# Minibinder design against a bacterial integron gene cassette protein

Target, the integron gene cassette protein: MNRAQAKRYKLHGSNARIIRGPSRDEVLGRLQTLPRGDGVLILEDLDHPHRYVQVLLQGDGFLRLEVRDDDPVRHLMNRSLSVERVADAFDGWMTEVHEPSRTGWRDAFRWHDISNELLGPGSSEH

Starting minibinder, 85 residues: MIKGKEFNLENLRKYLKEVNKLDEAGEPPKLTDEVMQEKLKLFIPLVEAKSDEEFDERFEGLSKQDQIFLESFWKRMNEEAEKEQ

This is the structural model for those sequences.
């Protein structure tokens, strides 16, 4: 992924500063510092409003990871305890459309289709 | 957080398996064996703490995610102890 492609991505959430074109290590650092009660991290494709990934730190310590793949009606979710695997998901999701050989991050998760929750937090425009 | 004798590796392993059981509608487990082992290894220093001060220091060094997870475990253990009184 070149620098122009990277700049179309925006990492934000909670009270953290915005990062354009984040590295995996930058995503991991944000996951490791998510605050109690309002811990959210969002990585969005600014060119495609239905293409984003987000995570919510839930009250039991699980990370609710939600993925949109530029499909206005399709919404995938899982719950994970691993910040490393969630960082891999953010990085893999961001890079895979620019580097088609990038695969495998999806295999670390057991996905649930939550498309019927389209108006939930993961379906809102950022 | 108050460390009790219920805060041990055996109970933590059981708790991880319990939260990893099938959820509503038979959905697949949320954790892999690798993630479960990573969490168990991460928490060993807390289990082995010899004083409340040592425990608190080690607990405060954890991420908020890990602190919240352990608090949920501790809450579950207290609920179990209350039922057996």
């Amino acid at each position: 992924m070149n620098r122009a492609q990277a700049k179309r991505y925006k990492l934000h959430g909670s009270n953290a500063r915005i990062i354009r074109g984040p590295s995996r290590d930058e995503v991991l650092g944000r996951l490791q510092t998510l605050p109690r009660g309002d811990g959210v991290l969002i990585l969005e494709d600014l060119d495609h409003p239905h293409r984003y990934v987000q995570v919510l730190l839930q009250g039991d310590g699980f990370l609710r990871l939600e993925v949109r793949d530029d499909d206005p009606v399709r919404h995938l979710m899982n719950r994970s305890l691993s910040v490393e695997r969630v960082a891999d998901a953010f990085d893999g999701w961001m890079t895979e459309v620019h580097e088609p050989s990038r695969t495998g991050w999806r295999d670390a998760f057991r996905w649930h289709d939550i498309s019927n929750e389209l108006l939930g937090p993961g379906s809102s425009e950022h | 957080m108050i460390k009790g004798k219920e805060f041990n590796l055996e109970n933590l392993r059981k708790y991880l398996k319990e939260v990893n059981k099938l959820d509503e509608a038979g959905e697949p487990p949320k954790l892999t064996d690798e993630v479960m082992q990573e969490k168990l290894k991460l928490f060993i220093p807390l289990v082995e703490a010899k004083s409340d001060e040592e425990f608190d220091e080690r607990f405060e060094g954890l991420s908020k995610q890990d602190q919240i997870f352990l608090e949920s475990f501790w809450k579950r253990m207290n609920e179990e102890a209350e039922k057996e009184q």

The site centres on target strands carrying the hydrophobic L57, F62 and L63, with L81 in an adjoining loop. Around them lie the target's R36, R79 and R85. The binder meets this surface mainly through helix 2, helix 4 and the loop after helix 1.

All structures and outcomes are computed rather than measured, with each effect judged by comparing predicted interfaces. Each step makes swaps in the reference, the best design so far.

## Helix 4 and the target's R36 loop

Under D23A and K64V, predicted binding is far worse. Binder loop residue D23 only grazes target H112, while K64 in helix 4 lies against the like-charged target R36. Valine would remove that repulsion, yet the variant has no reliable placement on the target. The old contacts do not explain so large a loss.

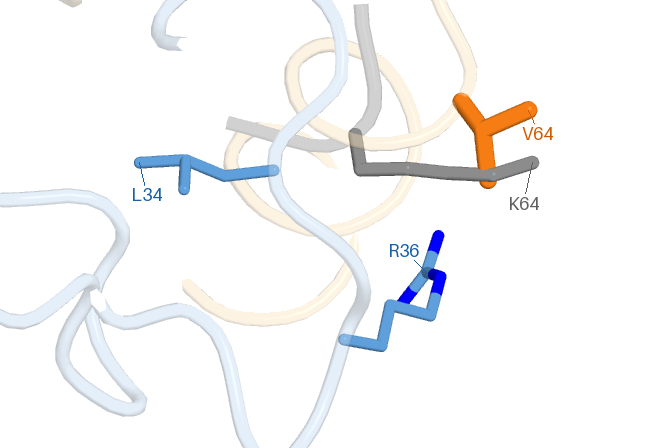
K64V near target L34 and R36, with the old side chain gray, the new one orange and target residues blue. The close-ups each come from a single predicted structure, whose polar contacts are dashed; the discussion ignores those that don't recur across predictions.

As a variant of the reference, S63L with K64L is a stronger predicted binder. In the binder loop before helix 4, S63 hardly reaches target Q32, whereas leucine rests against it. Binder L64 keeps the contact with target R36 and adds P35. Added packing and relief of charge repulsion plausibly both help, though their shares cannot be separated. Both swaps enter the reference.

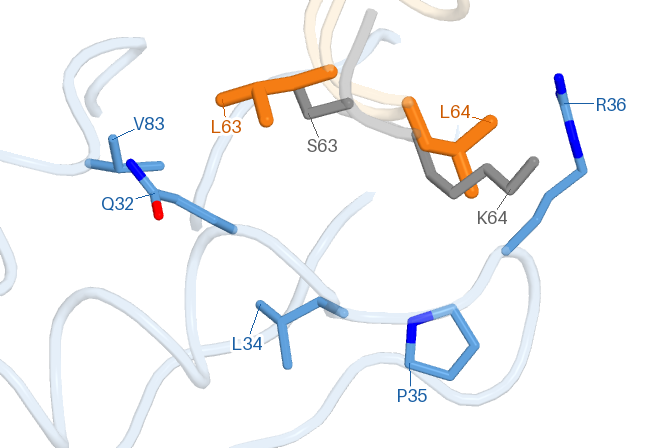
S63L and K64L with target Q32, L34, P35, R36 and V83.

If L64Y and I68Q are introduced, binding is expected to be severely impaired, and no dependable complex emerges. In the reference, binder L64 covers target P35 and R36, and I68, one turn along, lies across R36 and the G59–G61 turn. Glycines leave backbone exposed for close packing, which may suit isoleucine better than polar glutamine. The bulky tyrosine could also interfere.

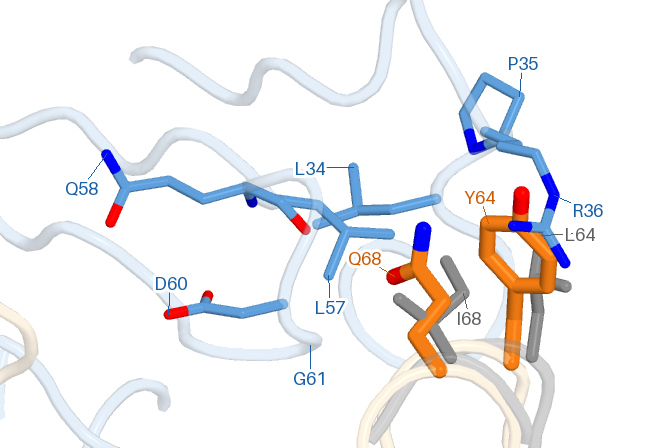
L64Y and I68Q near target P35, R36, L57, D60 and G61.

## Around target F62, L81 and R85

With V19T and E38W, modelled binding deteriorates sharply relative to the reference. Binder V19 in helix 1 sits against target F62, and E38 in helix 2 forms a salt bridge with target R85. The variant cannot be placed with confidence. Threonine brings a hydroxyl to a hydrophobic contact and tryptophan cannot supply the negative charge, so either could be responsible.

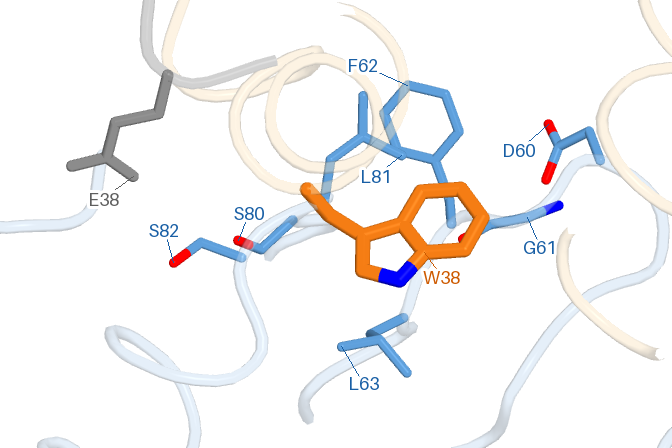
E38W with target F62, S80, L81 and S82.

For the E38F and K39E variant, predicted affinity declines steeply, leaving the binding mode uncertain. These helix 2 neighbours have different jobs in the reference: E38 pairs with target R85, while K39 lies along target L81 and hydrogen-bonds to its backbone. Phenylalanine cannot form the salt bridge, and glutamate cannot replace lysine as a hydrogen-bond donor, so both links are probably lost.

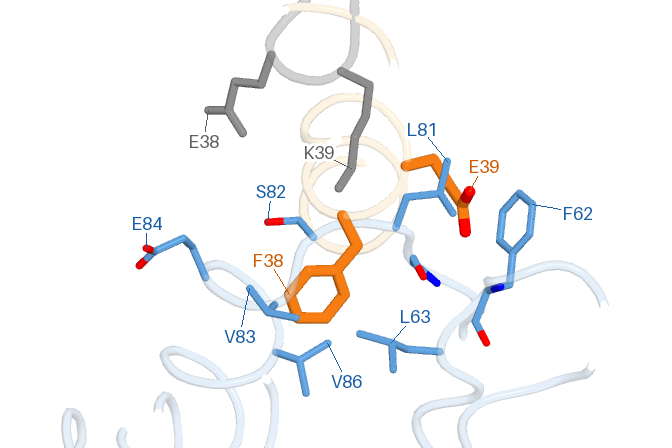
E38F and K39E near target L81, S82, V83 and E84.

Under P29W and F69N, computed binding is much worse, with no trustworthy pose. In the reference, binder loop residue P29 touches target R110, and F69 in helix 4 meets target F62 and L81. Small, polar asparagine is probably a poor substitute on that hydrophobic patch. Tryptophan also adds bulk and removes proline's restraint on the loop.

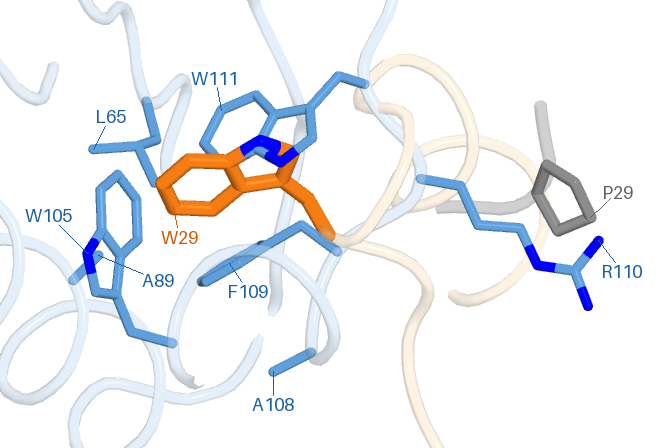
P29W with target W105, A108, F109, R110 and W111.

The K30P and L64P variant is predicted to bind about as well as the reference. Binder P30 still touches target R79, without lysine's like charge, and gains a backbone hydrogen bond to target N78. Binder P64 gives up packing on target P35 and R36 and only brushes Q32 and L34. Elsewhere, binder L63 gains target V83 and binder Q65 settles against target L81. Gains and losses may cancel, and neither swap is kept.

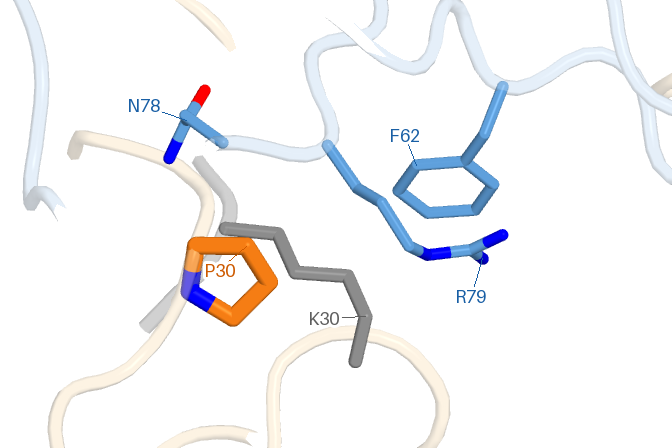
K30P beside target F62, N78 and R79.

If Q65W and E71W are introduced in helix 4, the prediction is a large impairment, with no convincing fit. Binder Q65 nestles among target L57, G61 and L63 and hydrogen-bonds to the backbone of G61 and L81. Binder E71 forms a salt bridge with target R36. Tryptophan reproduces neither glutamine's donor and acceptor pair nor glutamate's charge, and may be too large for position 65.

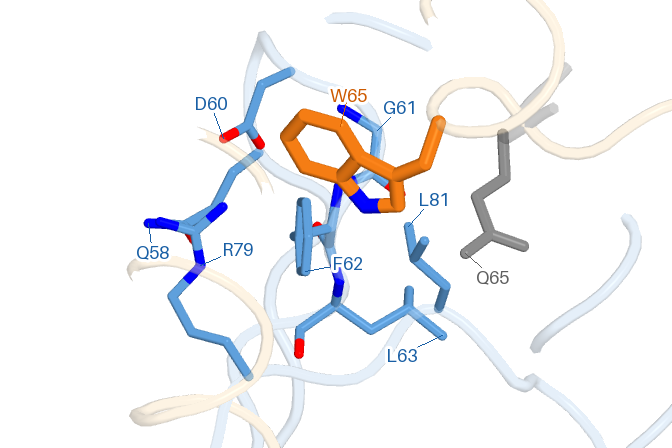
Q65W among target G61, F62, L63 and L81.

## Helix 3, behind the contact surface

With D56E and E60S, predicted binding improves on the reference. Neither position in binder helix 3 makes a lasting target contact before or after, and binder P29 loses its contact with target R110. The contacts therefore do not explain the gain, although an indirect effect on the binder's fold or charge is possible. Both swaps are carried forward.

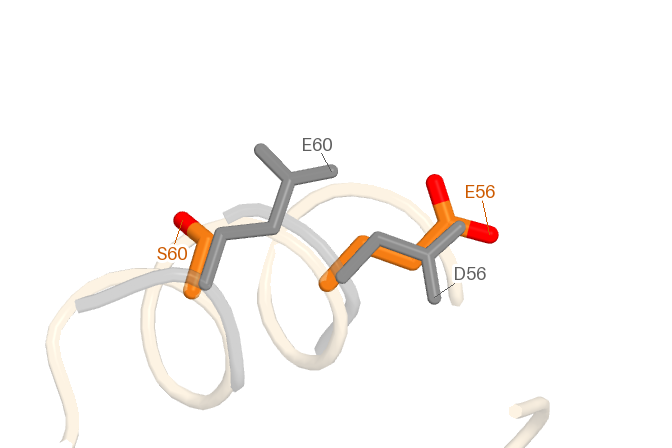
D56E and E60S, with no target residue close enough to draw.

## The long binder loop and the flanks of the site

For the D23L and L31V variant, computed affinity falls a long way, and no clear pose remains. In the current reference, binder D23 forms a salt bridge with target R79, while L31 in the same loop reaches target F62, S80 and L81. Leucine at 23 removes the charge pair, and the shorter valine at 31 may fall short of the patch despite being hydrophobic.

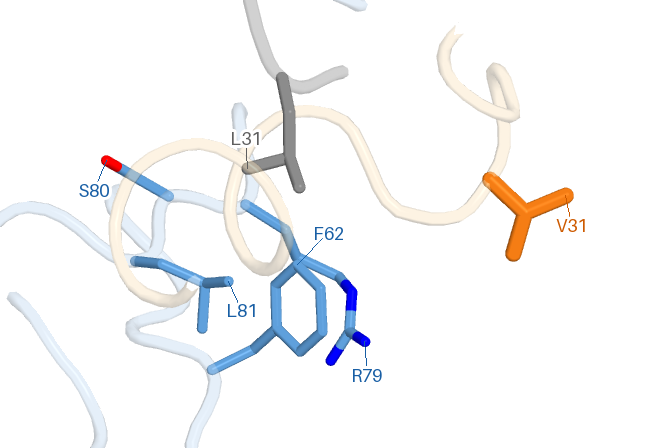
L31V facing target F62, R79, S80 and L81.

Under K30I and E71P, modelled binding is far worse. Binder K30 only skims target M77, N78 and R79, but E71 pairs with target R36, and neither replacement holds a contact. Binder V19 also leaves target F62, binder L64 leaves P35, and binder V35 trades target R85 for L81. Proline may distort helix 4 as well as removing the salt bridge, which could account for these wider changes.

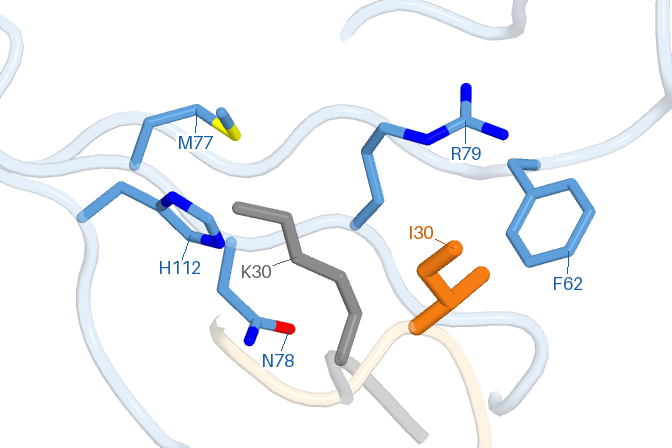
K30I with target F62, M77, N78, R79 and H112.

As a variant of the reference, L63K with E71D is a much weaker predicted binder and lacks a reliable placement. Binder L63 rests on target Q32 and V83, where lysine would bring a charge to a partly nonpolar contact. Aspartate at binder position 71 keeps the negative charge but is one methylene shorter, so it may not reach target R36 as well.

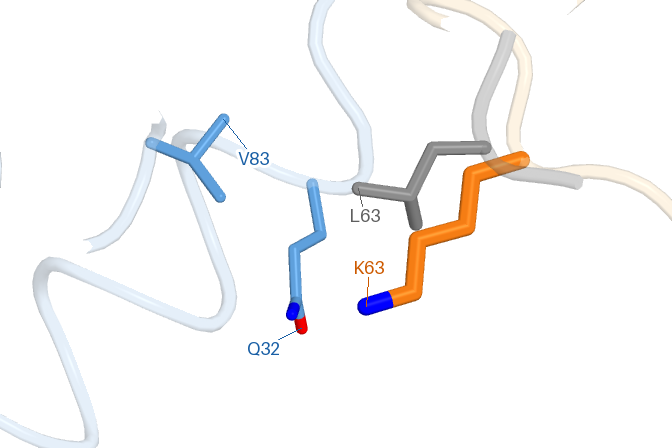
L63K beside target Q32 and V83.

If K39Y and I68R are introduced, binding is expected to suffer greatly, and the complex is poorly defined. Tyrosine is unlikely to copy the geometry of binder K39's hydrogen bond to the target L81 backbone. Arginine replaces the compact binder I68, which lies on target R36 and G59–G61, with a long side chain that R36 could repel.

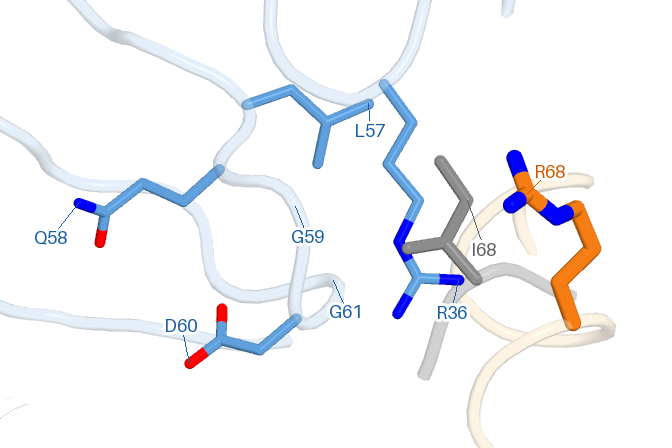
I68R near target R36 and the stretch from L57 to G61.

## Helices 1 and 3, away from the target

With K17E and F59Y, computed binding improves relative to the reference. Binder positions 17, in helix 1, and 59, in helix 3, have no persistent target contact in either design, so contacts offer no explanation. A more negative binder might suit this arginine-rich site, or tyrosine might adjust the packing between helices. Both swaps join the reference.

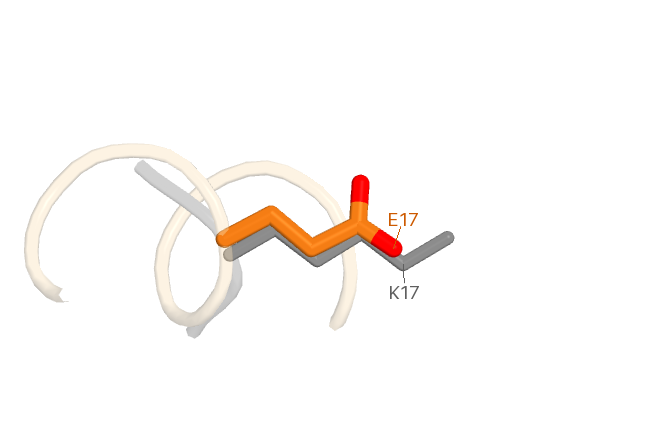
K17E, with no target residue within drawing range.

## The long loop and helix 4 around target F62

For the L31D and I68A variant, predicted affinity declines sharply, without a credible pose. Binder L31 covers target F62, S80 and L81, and binder I68 covers target R36, D60 and G61. Aspartate would be costly to bury against hydrophobic side chains, and alanine offers little packing surface, so two separate contacts probably weaken together.

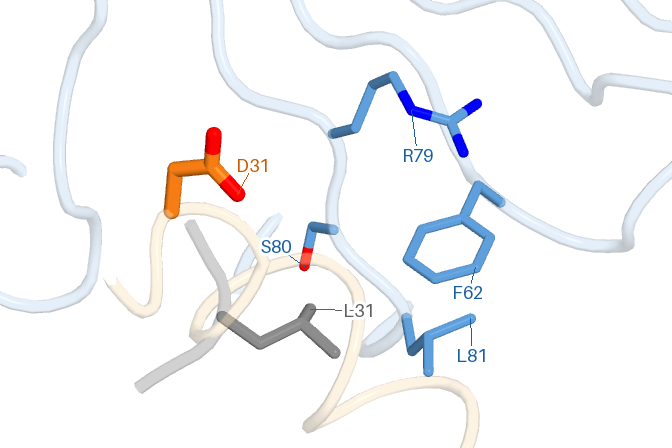
L31D facing target F62, R79, S80 and L81.

Under P29W and K39M, binding is predicted to be much worse. In this reference, binder P29 lies against target F62 and R79 and makes a backbone hydrogen bond to N78. Tryptophan keeps R79 and reaches target H112, but loses the other two. Binder M39 still touches target L81 without hydrogen-bonding to it. Binder L31 also comes away from target F62, S80 and L81, suggesting that the loop no longer sits as closely.

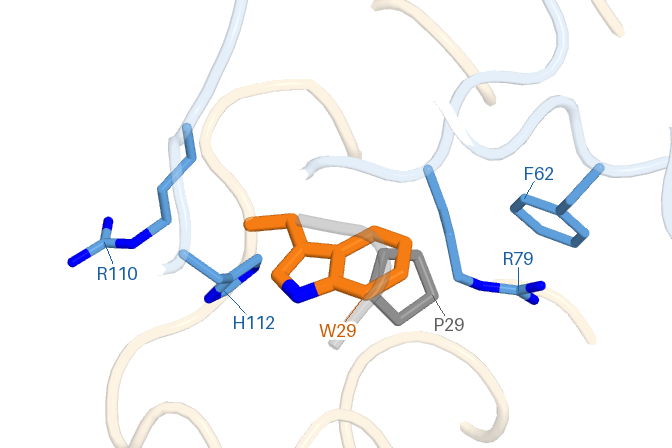
P29W with target F62, R79, R110 and H112.

The P29K and I68E variant is modelled as a far weaker binder, with no dependable placement. Lysine would loosen the binder loop and put a positive charge where proline meets target F62 and R79. Glutamate at binder position 68 might pair with target R36, but it would also face the acidic target D60 and give up isoleucine's nonpolar packing.

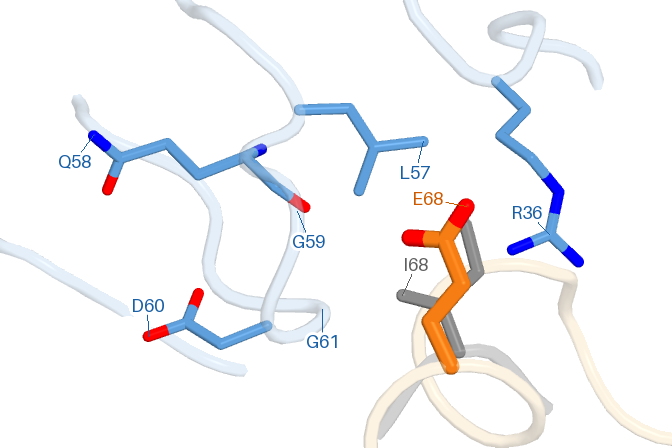
I68E near target R36, L57, G59, D60 and G61.

If G26I and T32I are introduced, predicted binding is heavily impaired. These binder loop residues make only glancing contacts, G26 with target H112 and T32 with target A108 and R110, and neither isoleucine finds a steady partner. The binder shifts: its Q65 gains packing on target G61, but its L31 loses target F62, S80 and L81. The loop may need glycine's backbone freedom or threonine's hydroxyl to hold its shape.

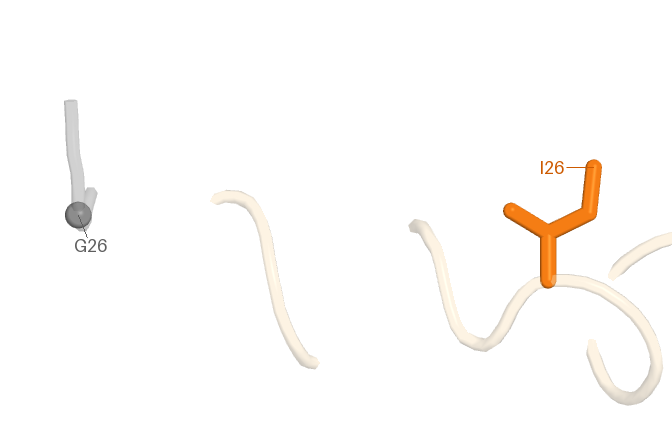
G26I, with no target residue near enough to show.

## What the target wants

The best design carries K17E, D56E, F59Y, E60S, S63L and K64L. It is predicted to bind far better than the start, with a confidently modelled interface.

Final sequence: MIKGKEFNLENLRKYLEEVNKLDEAGEPPKLTDEVMQEKLKLFIPLVEAKSDEEFEERYSGLLLQDQIFLESFWKRMNEEAEKEQ

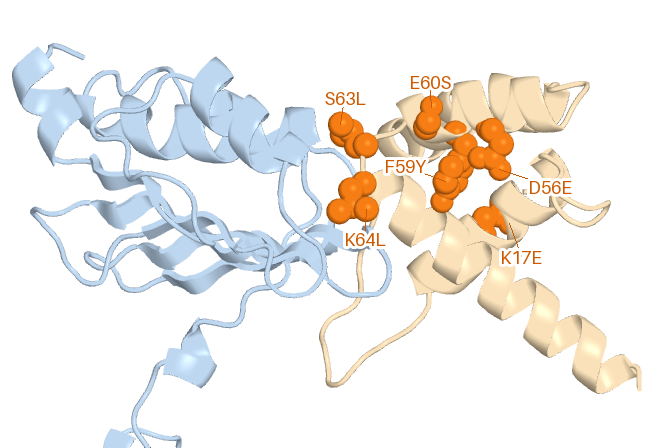
The whole final complex, with the target pale blue, the binder pale orange and side chains that differ from the start as orange spheres.

Because swaps come in pairs, preferences at single positions are inferences. The predictions favor hydrophobic cover for target F62 and L81, supplied by binder V19, P29, L31 and F69, and an isoleucine at binder position 68 against target R36, D60 and G61. They favor binder Q65 and K39 for hydrogen bonds to the target backbone, and glutamates facing the surrounding arginines: binder E71 with target R36, and E38 with R85. Binder E34 and E27 also pair with target R85 and R64 respectively, though neither is tested.

At the edge, the predictions favor binder leucines at 63 and 64, against target Q32, V83, P35 and R36, although proline at 64 is tolerated alongside K30P. Positions outside the interface in helices 1 and 3 are also worth varying.

The predictions disfavor variants that shrink the central hydrophobic residues or make them polar, put large aromatics in place of hydrogen-bonding or salt-bridging side chains, or add bulk to the long loop in ways that pull binder L31 off the target.